User: The target is an acylphosphatase from Bacteroidia: MIQNEIKVTGRVQGVGFRFFTEHNAKLLNIKGWVKNTRDGGVLAIAQGSSENMKLFLEKLRTGPPLSRVDKLDVVRNNVLEEFSNFRIEF
The starting nanobody is: QVQLVESGGGLVQAEGSLRLSCLVSGDVSDIDLMGWYRQAPGKQREFVARILSDGHKSYADSVRGRFTISKDNSKKTLYLQMGSLQPEDTAVYYCRLLDSTPYWGQGTQVTVSS

Backbone model:
Amino acid sequence: MIQNEIKVTGRVQGVGFRFFTEHNAKLLNIKGWVKNTRDGGVLAIAQGSSENMKLFLEKLRTGPPLSRVDKLDVVRNNVLEEFSNFRIEF
Amino acid sequence: QVQLVESGGGLVQAEGSLRLSCLVSGDVSDIDLMGWYRQAPGKQREFVARILSDGHKSYADSVRGRFTISKDNSKKTLYLQMGSLQPEDTAVYYCRLLDSTPYWGQGTQVTVSS
Repeated sequence: MIQNEIKVTGRVQGVGFRFFTEHNAKLLNIKGWVKNTRDGGVLAIAQGSSENMKLFLEKLRTGPPLSRVDKLDVVRNNVLEEFSNFRIEF
Repeated sequence: QVQLVESGGGLVQAEGSLRLSCLVSGDVSDIDLMGWYRQAPGKQREFVARILSDGHKSYADSVRGRFTISKDNSKKTLYLQMGSLQPEDTAVYYCRLLDSTPYWGQGTQVTVSS
């Protein structure tokens, strides 16, 4: 069980990125949340198995069809938070 | 531009308390999404606490029950109240505004003696 703070930079707002993220998180049993940031990016807190996290990060690096992911910054959090779901934050 | 200035660190004996402050200045309307991080000598930087726009607070397991994150939007200041401090809490503490491009300042040194 690991937790990552994930910052996505690029053309990633207004292109369905948060819904894309939520969809893939549910498929991969990733808990946490995703939010648009003021600087035009996307921020996610994701918790799950290391194997599923690798697949999740590969999905986020690709992004939905209308997006362009320029950078994906990941900070590993050494914390065990209880998340029961994956949600979109506003 | 946004600037972050951490303060309130110092030398304290084990079981002591400190209150850290993070003053946010520049072109920013609020401090809705912020966190505290720390880095001990020879270790990777680690998450300490985070506060979300809805007020939800998250803590690293090692500090849960001992540390409290809070904020004052009118003063644009983030706080970390640290209690029951132990030598393993010795580190440089950093704040971040998560709603912007990541930036690490100089931080504030906390040293806990046994």
Where does it sit?

Reply: It is modelled across the target's strands and neighbouring loops. Numbering each chain sequentially, binder Asp30 and Asp99 pair with target Arg38, binder Arg50 with target Glu81, and binder Arg96 with target Glu5. Binder Leu33 and Leu52 rest against target Trp33. Every structure here, and every gain or loss, is computed rather than measured.

User: The first step swaps S58T and L98I. Binder Ser58 (CDR2) hydrogen-bonds to target Glu81, and Leu98 (CDR3) grazes target Glu5, Thr37 and Leu43. Tighter or looser?

Reply: Looser, by prediction, with no reliable pose. Both new side chains branch beside the backbone, which may fit poorly. The starting design remains the current lead.

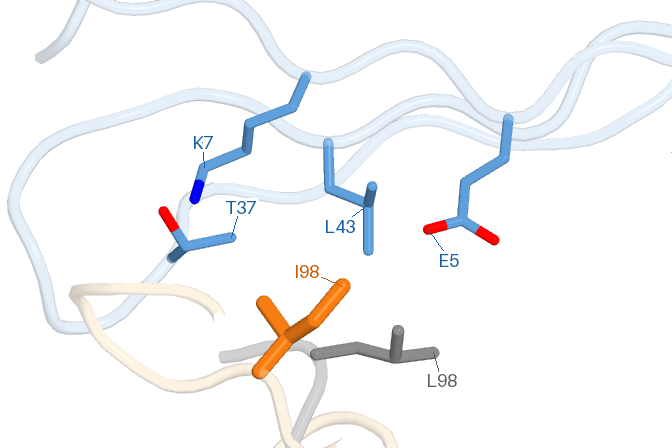
L98I overlaid on the earlier pose near target Glu5, Lys7, Thr37 and Leu43, with the old side chain gray, the new orange and target residues blue. Only one of the repeated predictions is pictured each time, with dashes for its possible hydrogen bonds; the text goes by what most predictions agree on, which may be fewer bonds.

User: Assess whether R50T with S53T damages binding. In CDR2, Arg50 touches target Ile45 and pairs with Glu81, while Ser53 has no steady partner.

Reply: It does; predicted binding suffers, and the placement is uncertain. Threonine lacks arginine's reach and charge, so the salt bridge is probably lost.

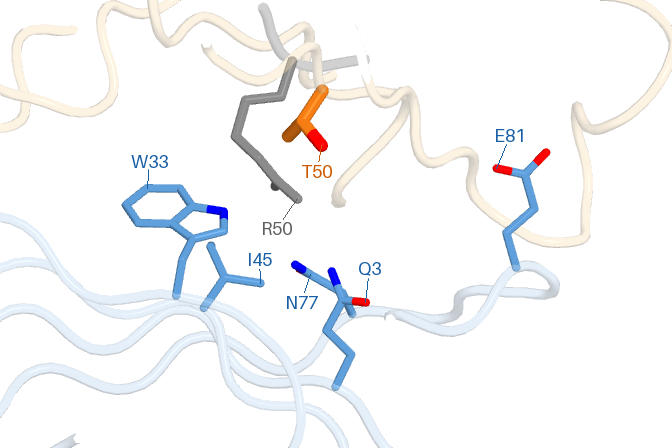
R50T near target Trp33, Ile45 and Glu81.

User: Worse or better with D30A and L33R? In CDR1, Asp30 pairs with target Arg38, and Leu33 lies against target Trp33 and Lys35.

Reply: Worse, the prediction says, without a trustworthy pose. Alanine cannot form the salt bridge, and the new arginine may repel target Lys35.

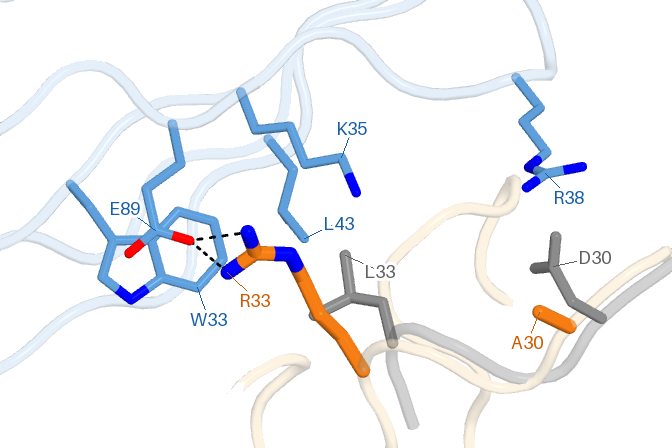
D30A and L33R near target Trp33, Lys35 and Arg38.

User: Do L52Q and L98I make it stickier? Binder Leu52 (CDR2) rests on target Trp33, and Leu98 skims Glu5, Thr37 and Leu43 of the target.

Reply: No, less sticky in the model, and not dependably placed. Polar glutamine may suit the tryptophan ring less well, though L98I could also be responsible.

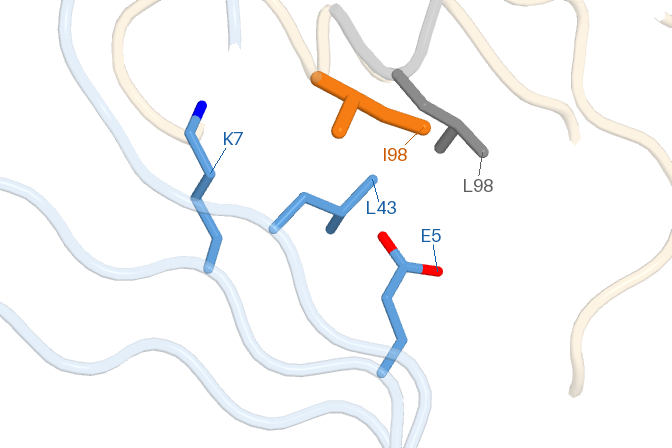
L98I near target Glu5, Lys7 and Leu43.

User: Tighter or looser with R50L and T101I? Binder Arg50 contacts target Ile45 and Glu81; Thr101 (CDR3) hydrogen-bonds to target Asp39 through side chain and backbone.

Reply: Looser, as computed, with no clear pose. Both swaps put hydrocarbon opposite an acid, probably leaving those charges poorly satisfied.

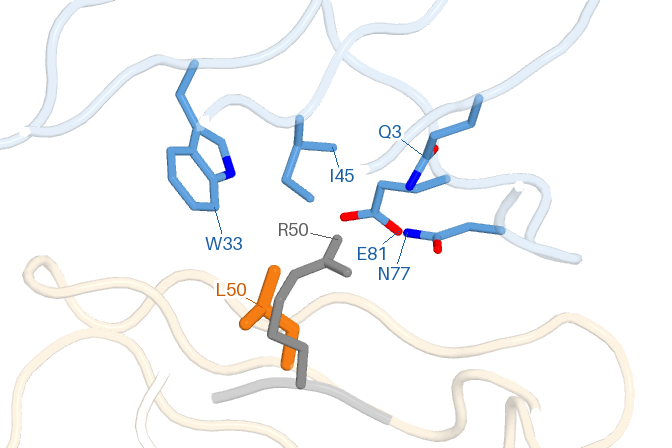
R50L near target Trp33, Ile45 and Glu81.

User: Do H56R and T101N damage binding? Binder His56 (CDR2) has no lasting contact, and Thr101 bonds to target Asp39.

Reply: They don't; predicted binding improves, making this the current lead. Arg56 forms a salt bridge with target Glu89, Asn101 keeps only the backbone bond to Asp39, and binder Leu33 and Leu98 settle against target Leu43. The added charge pair is a plausible cause, though neither swap is tested alone.

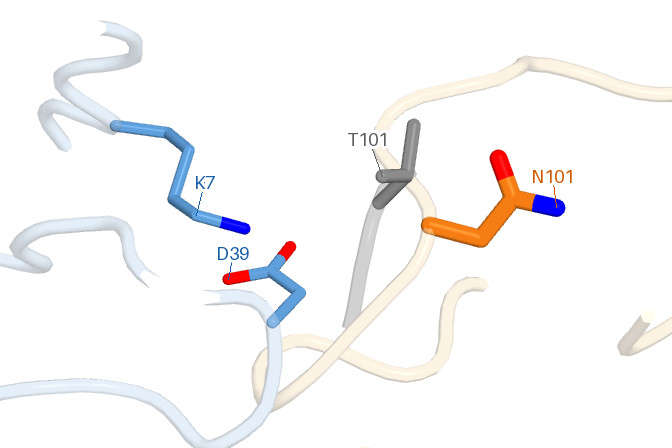
T101N near target Lys7 and Asp39.

User: Worse or better with S100R and P102G in CDR3? The Ser100 backbone bonds to target Lys7, and Pro102 brushes target Asp39 and Asp73.

Reply: Worse, most likely, and the model settles on no pose. Arginine might repel target Lys7 in this arrangement, while glycine loosens the loop.

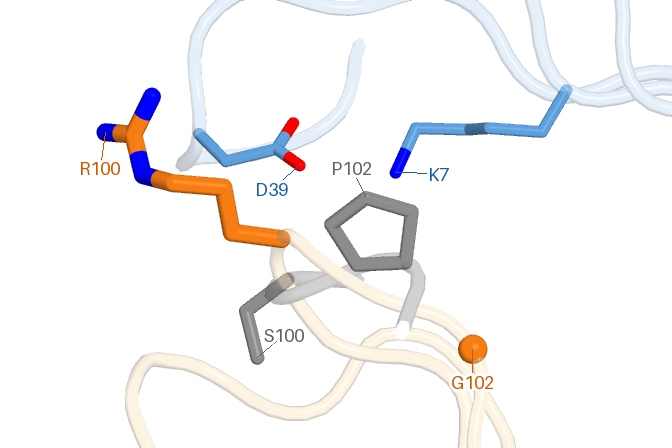
S100R and P102G near target Lys7 and Asp39.

User: Do R50L and N101Y make it stickier? Binder Arg50 touches target Ile45 and now pairs with Glu82; the Asn101 backbone bonds to target Asp39.

Reply: No, far less sticky by prediction, with an unreliable pose. Leucine cannot pair with glutamate, and tyrosine may crowd the target's Asp39 loop.

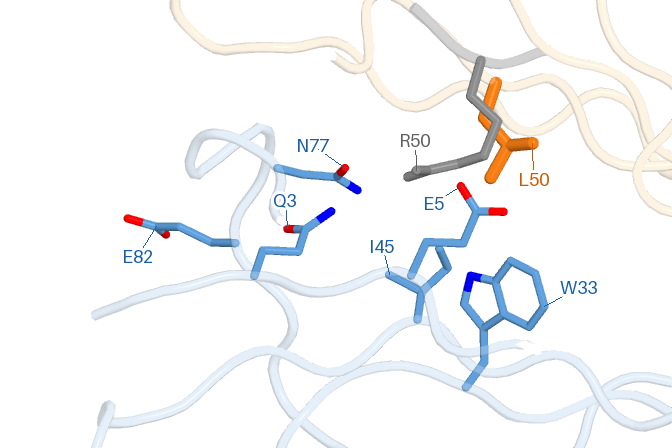
R50L near target Glu5, Ile45 and Glu82.

User: Tighter or looser with L33G and S100D? Binder Leu33 leans on target Leu43, and the Ser100 backbone bonds to target Lys7.

Reply: Much looser, as modelled, with no firm placement. Glycine gives up the hydrophobic contact, and aspartate may be repelled by target Asp39.

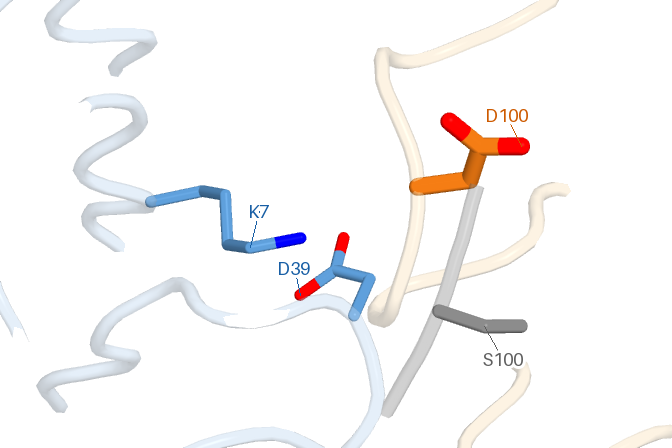
S100D near target Lys7 and Asp39.

User: Assess whether R56F with R96Y damages binding. Binder Arg56 pairs with target Glu89, and Arg96 (CDR3) currently with target Asp73.

Reply: It does; predicted binding suffers badly, and no convincing pose emerges. Neutral rings presumably cannot stand in for these salt bridges.

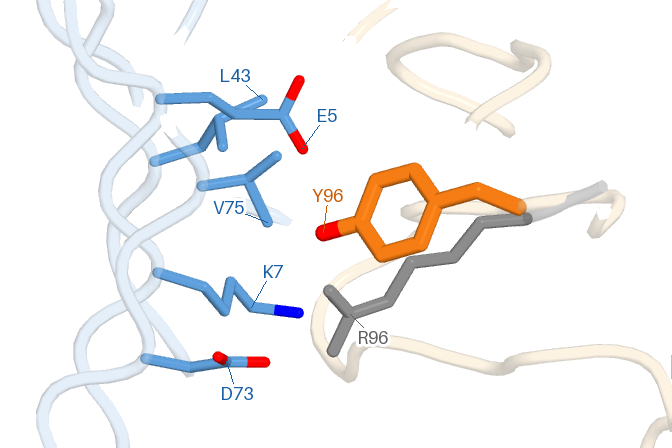
R96Y overlaid on the earlier pose near target Glu5, Asp73 and Val75.

User: Worse or better with S29P and R50N? Binder Ser29 (CDR1) just reaches target Arg38, and Arg50 meets target Ile45 and Glu82.

Reply: Far worse in the prediction, with the pose unresolved. Asparagine is polar but short and neutral, suggesting that polarity alone cannot replace Arg50. Proline may also distort CDR1.

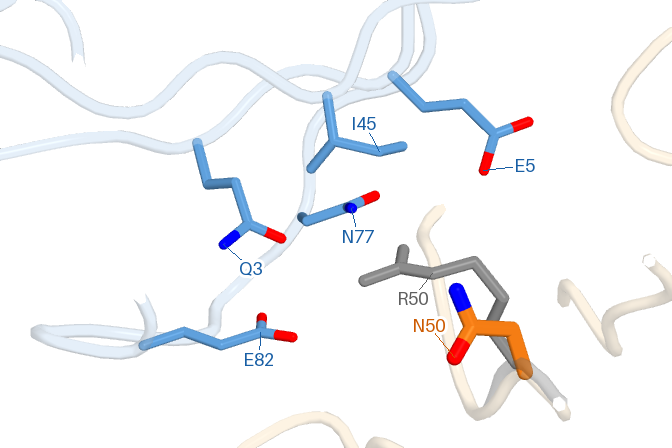
R50N overlaid on the earlier pose near target Glu5, Ile45 and Glu82.

User: Do S58R and P102K make it stickier? Binder Ser58 hydrogen-bonds to target Glu82, and Pro102 lightly touches target Asp39 and Asp73.

Reply: No, it is expected to be less sticky, and its placement is doubtful. Both swaps bring positive charge near acids, so charge matching doesn't explain this; their length may be the problem.

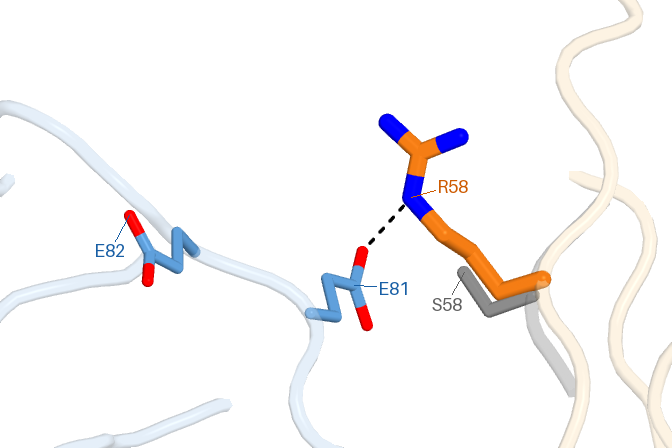
S58R near target Glu81 and Glu82.

User: Tighter or looser with R50L and S58R? Both binder positions contact target Glu82, and Arg50 also touches Ile45.

Reply: Much looser, by prediction, again without a credible pose. An arginine at 58 apparently cannot take over from the one at 50.

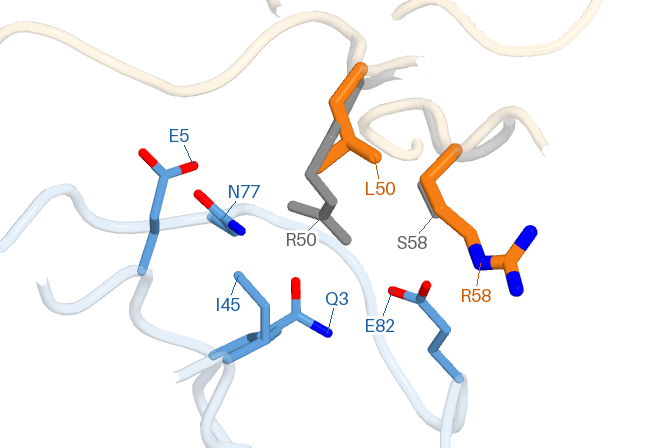
R50L and S58R overlaid on the earlier pose near target Ile45 and Glu82.

User: Do D32S and D99Y damage binding? Binder Asp32 (CDR1) grazes target Arg38. Asp99 (CDR3) pairs with that arginine, touches target Thr37, and bonds to the backbone of Arg38 and Asp39.

Reply: They do; computed binding drops sharply, leaving no dependable pose. Tyrosine may be too bulky here, and losing Asp32 could contribute.

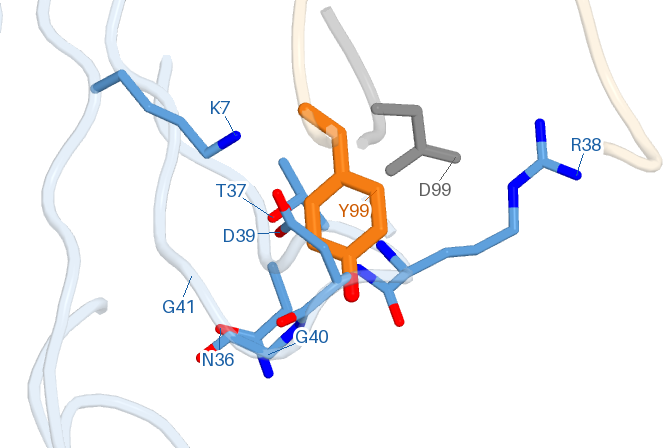
D99Y overlaid on the earlier pose near target Thr37, Arg38 and Asp39.

User: Worse or better with S53D and D99A? Binder Ser53 has no regular partner, while Asp99 grips the target's loop around Arg38.

Reply: Far better, the prediction says, and this becomes the current lead. The pose shifts, and the Ala99 backbone bonds to target Lys7. Binder Asp32 now pairs with that lysine and touches target Thr37, and binder Asp30 lies against target Arg38. Binder Tyr37 and Leu98 lose contact with target Glu5. Asp53 finds no steady partner, so small alanine may be what permits the new fit, though the swaps aren't separated.

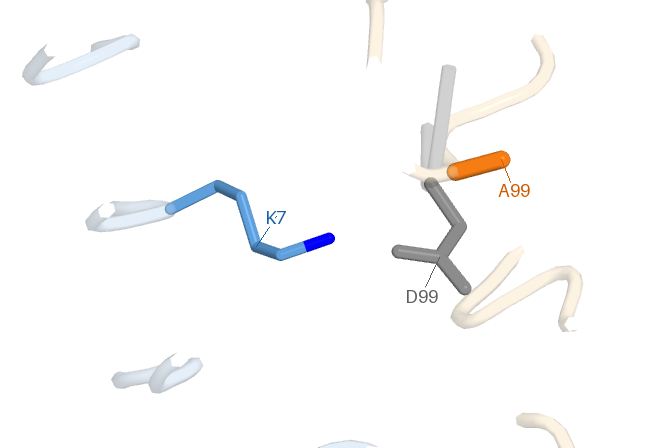
D99A near target Lys7, with the old binder overlaid on the new pose.

User: Do R56S and P102G make it stickier? Binder Arg56 pairs with target Glu89, and Pro102 now rests on target Asp73.

Reply: No, less sticky, as modelled. Neither new residue holds a steady contact. Binder Arg50 loses target Gln3 and Glu5, while binder Gln44 and Arg45 replace Phe47 at target Asn78. The missing Glu89 bridge is a likely cost.

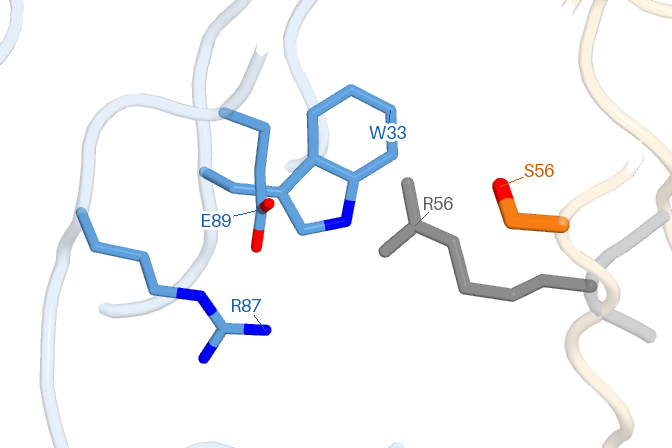
R56S near target Trp33, Arg87 and Glu89.

User: Tighter or looser with L98Y and A99V? Binder Leu98 lies against target Lys7, which also bonds to the Ala99 backbone.

Reply: Far looser, by prediction, with no secure pose. Both swaps add bulk where CDR3 seems to have little room.

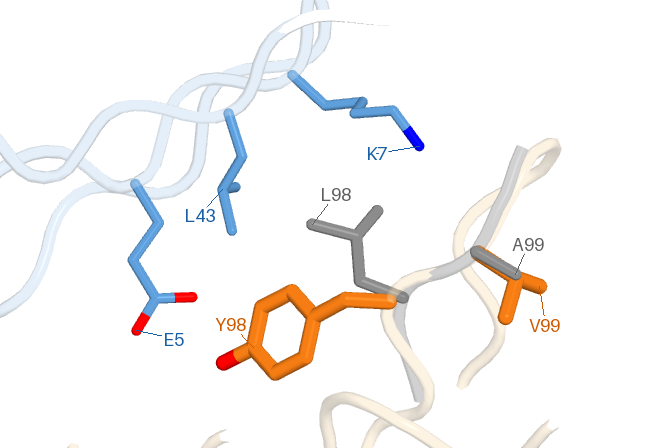
L98Y and A99V overlaid on the earlier pose near target Glu5, Lys7 and Leu43.

User: Assess whether R56H with P102G damages binding. Binder Arg56 bridges to target Glu89, and Pro102 touches target Asp73.

Reply: It does; predicted binding suffers. His56 has no steady partner, and Gly102 only brushes target Val75. The pose shifts: binder Asp54 pairs with target Lys35, but binder Asp30 loses its bridge to target Arg38. Shorter, mostly neutral histidine is probably a poor partner for Glu89.

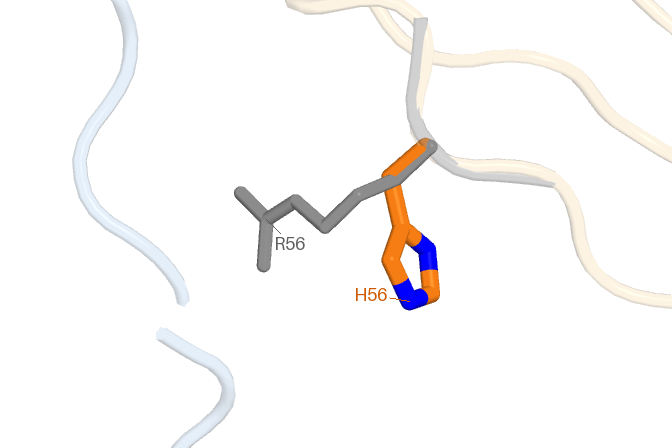
R56H, with the old binder overlaid on the new pose and no target residue close enough to draw.

User: Worse or better with S100R and P102G on the current lead? The Ser100 backbone now bonds to target Asp39, and Pro102 sits against target Asp73.

Reply: Better, most likely, so this takes the lead. Arg100 keeps the backbone bond, and Gly102 has no steady contact. Binder Arg50 and Ser58 switch from target Glu81 to Glu82, and Arg50 regains target Ile45. The local contacts don't explain the gain. The same pair fares worse before S53D and D99A, so its value seems to depend on the shifted pose.

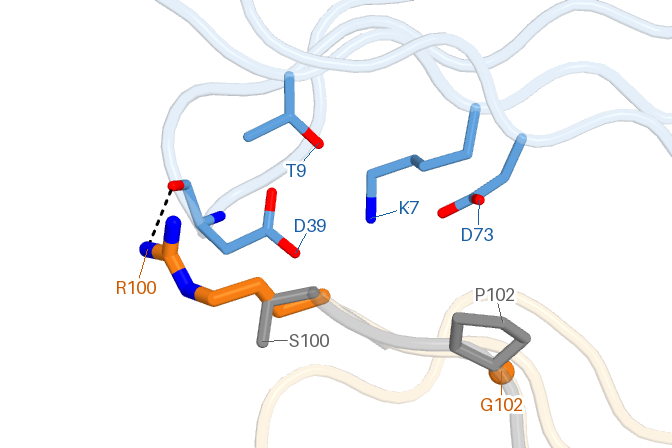
S100R and P102G near target Lys7, Thr9, Asp39 and Asp73.

User: Which design is best overall?

Reply: That one, carrying S53D, H56R, D99A, S100R, T101N and P102G. It is predicted to bind far better than the start, with a confidently modelled interface.

Its sequence is: QVQLVESGGGLVQAEGSLRLSCLVSGDVSDIDLMGWYRQAPGKQREFVARILDDGRKSYADSVRGRFTISKDNSKKTLYLQMGSLQPEDTAVYYCRLLARNGYWGQGTQVTVSS

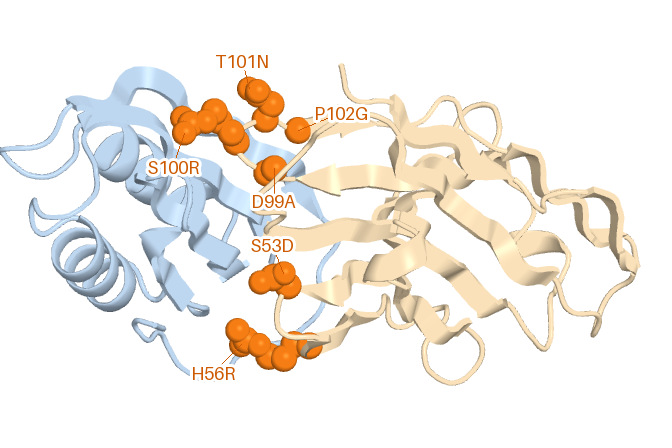
The final complex, target pale blue and binder pale orange, with side chains changed from the start as orange spheres.

User: What does this target want from a binder?

Reply: The predictions favor well-placed charges around a hydrophobic patch, though paired swaps leave individual credit uncertain. Long, positive side chains suit the target's acids: binder Arg50 for Glu5 and Glu82, Arg56 for Glu89, and Arg96 for Glu5. Binder Asp30 and Asp32 meet target Arg38 and Lys7, while binder Ser58 and Asn101 hydrogen-bond to target Glu82 and Lys71.

For packing, they favor binder Leu52 on target Trp33 and Leu98 along target Lys7, with framework Tyr37, Phe47 and Trp104 covering target Val75, Asn77 and Leu80. A small residue at binder position 99 appears to let the CDR3 backbone bond to target Lys7 and Asp39.

They argue against replacing binder Arg50, Arg56 or Leu33, adding bulk or branching at 98 and 99, and enlarging Ser58. A nearby opposite charge guarantees nothing, and swaps at 100 and 102 are best judged in the pose they will occupy.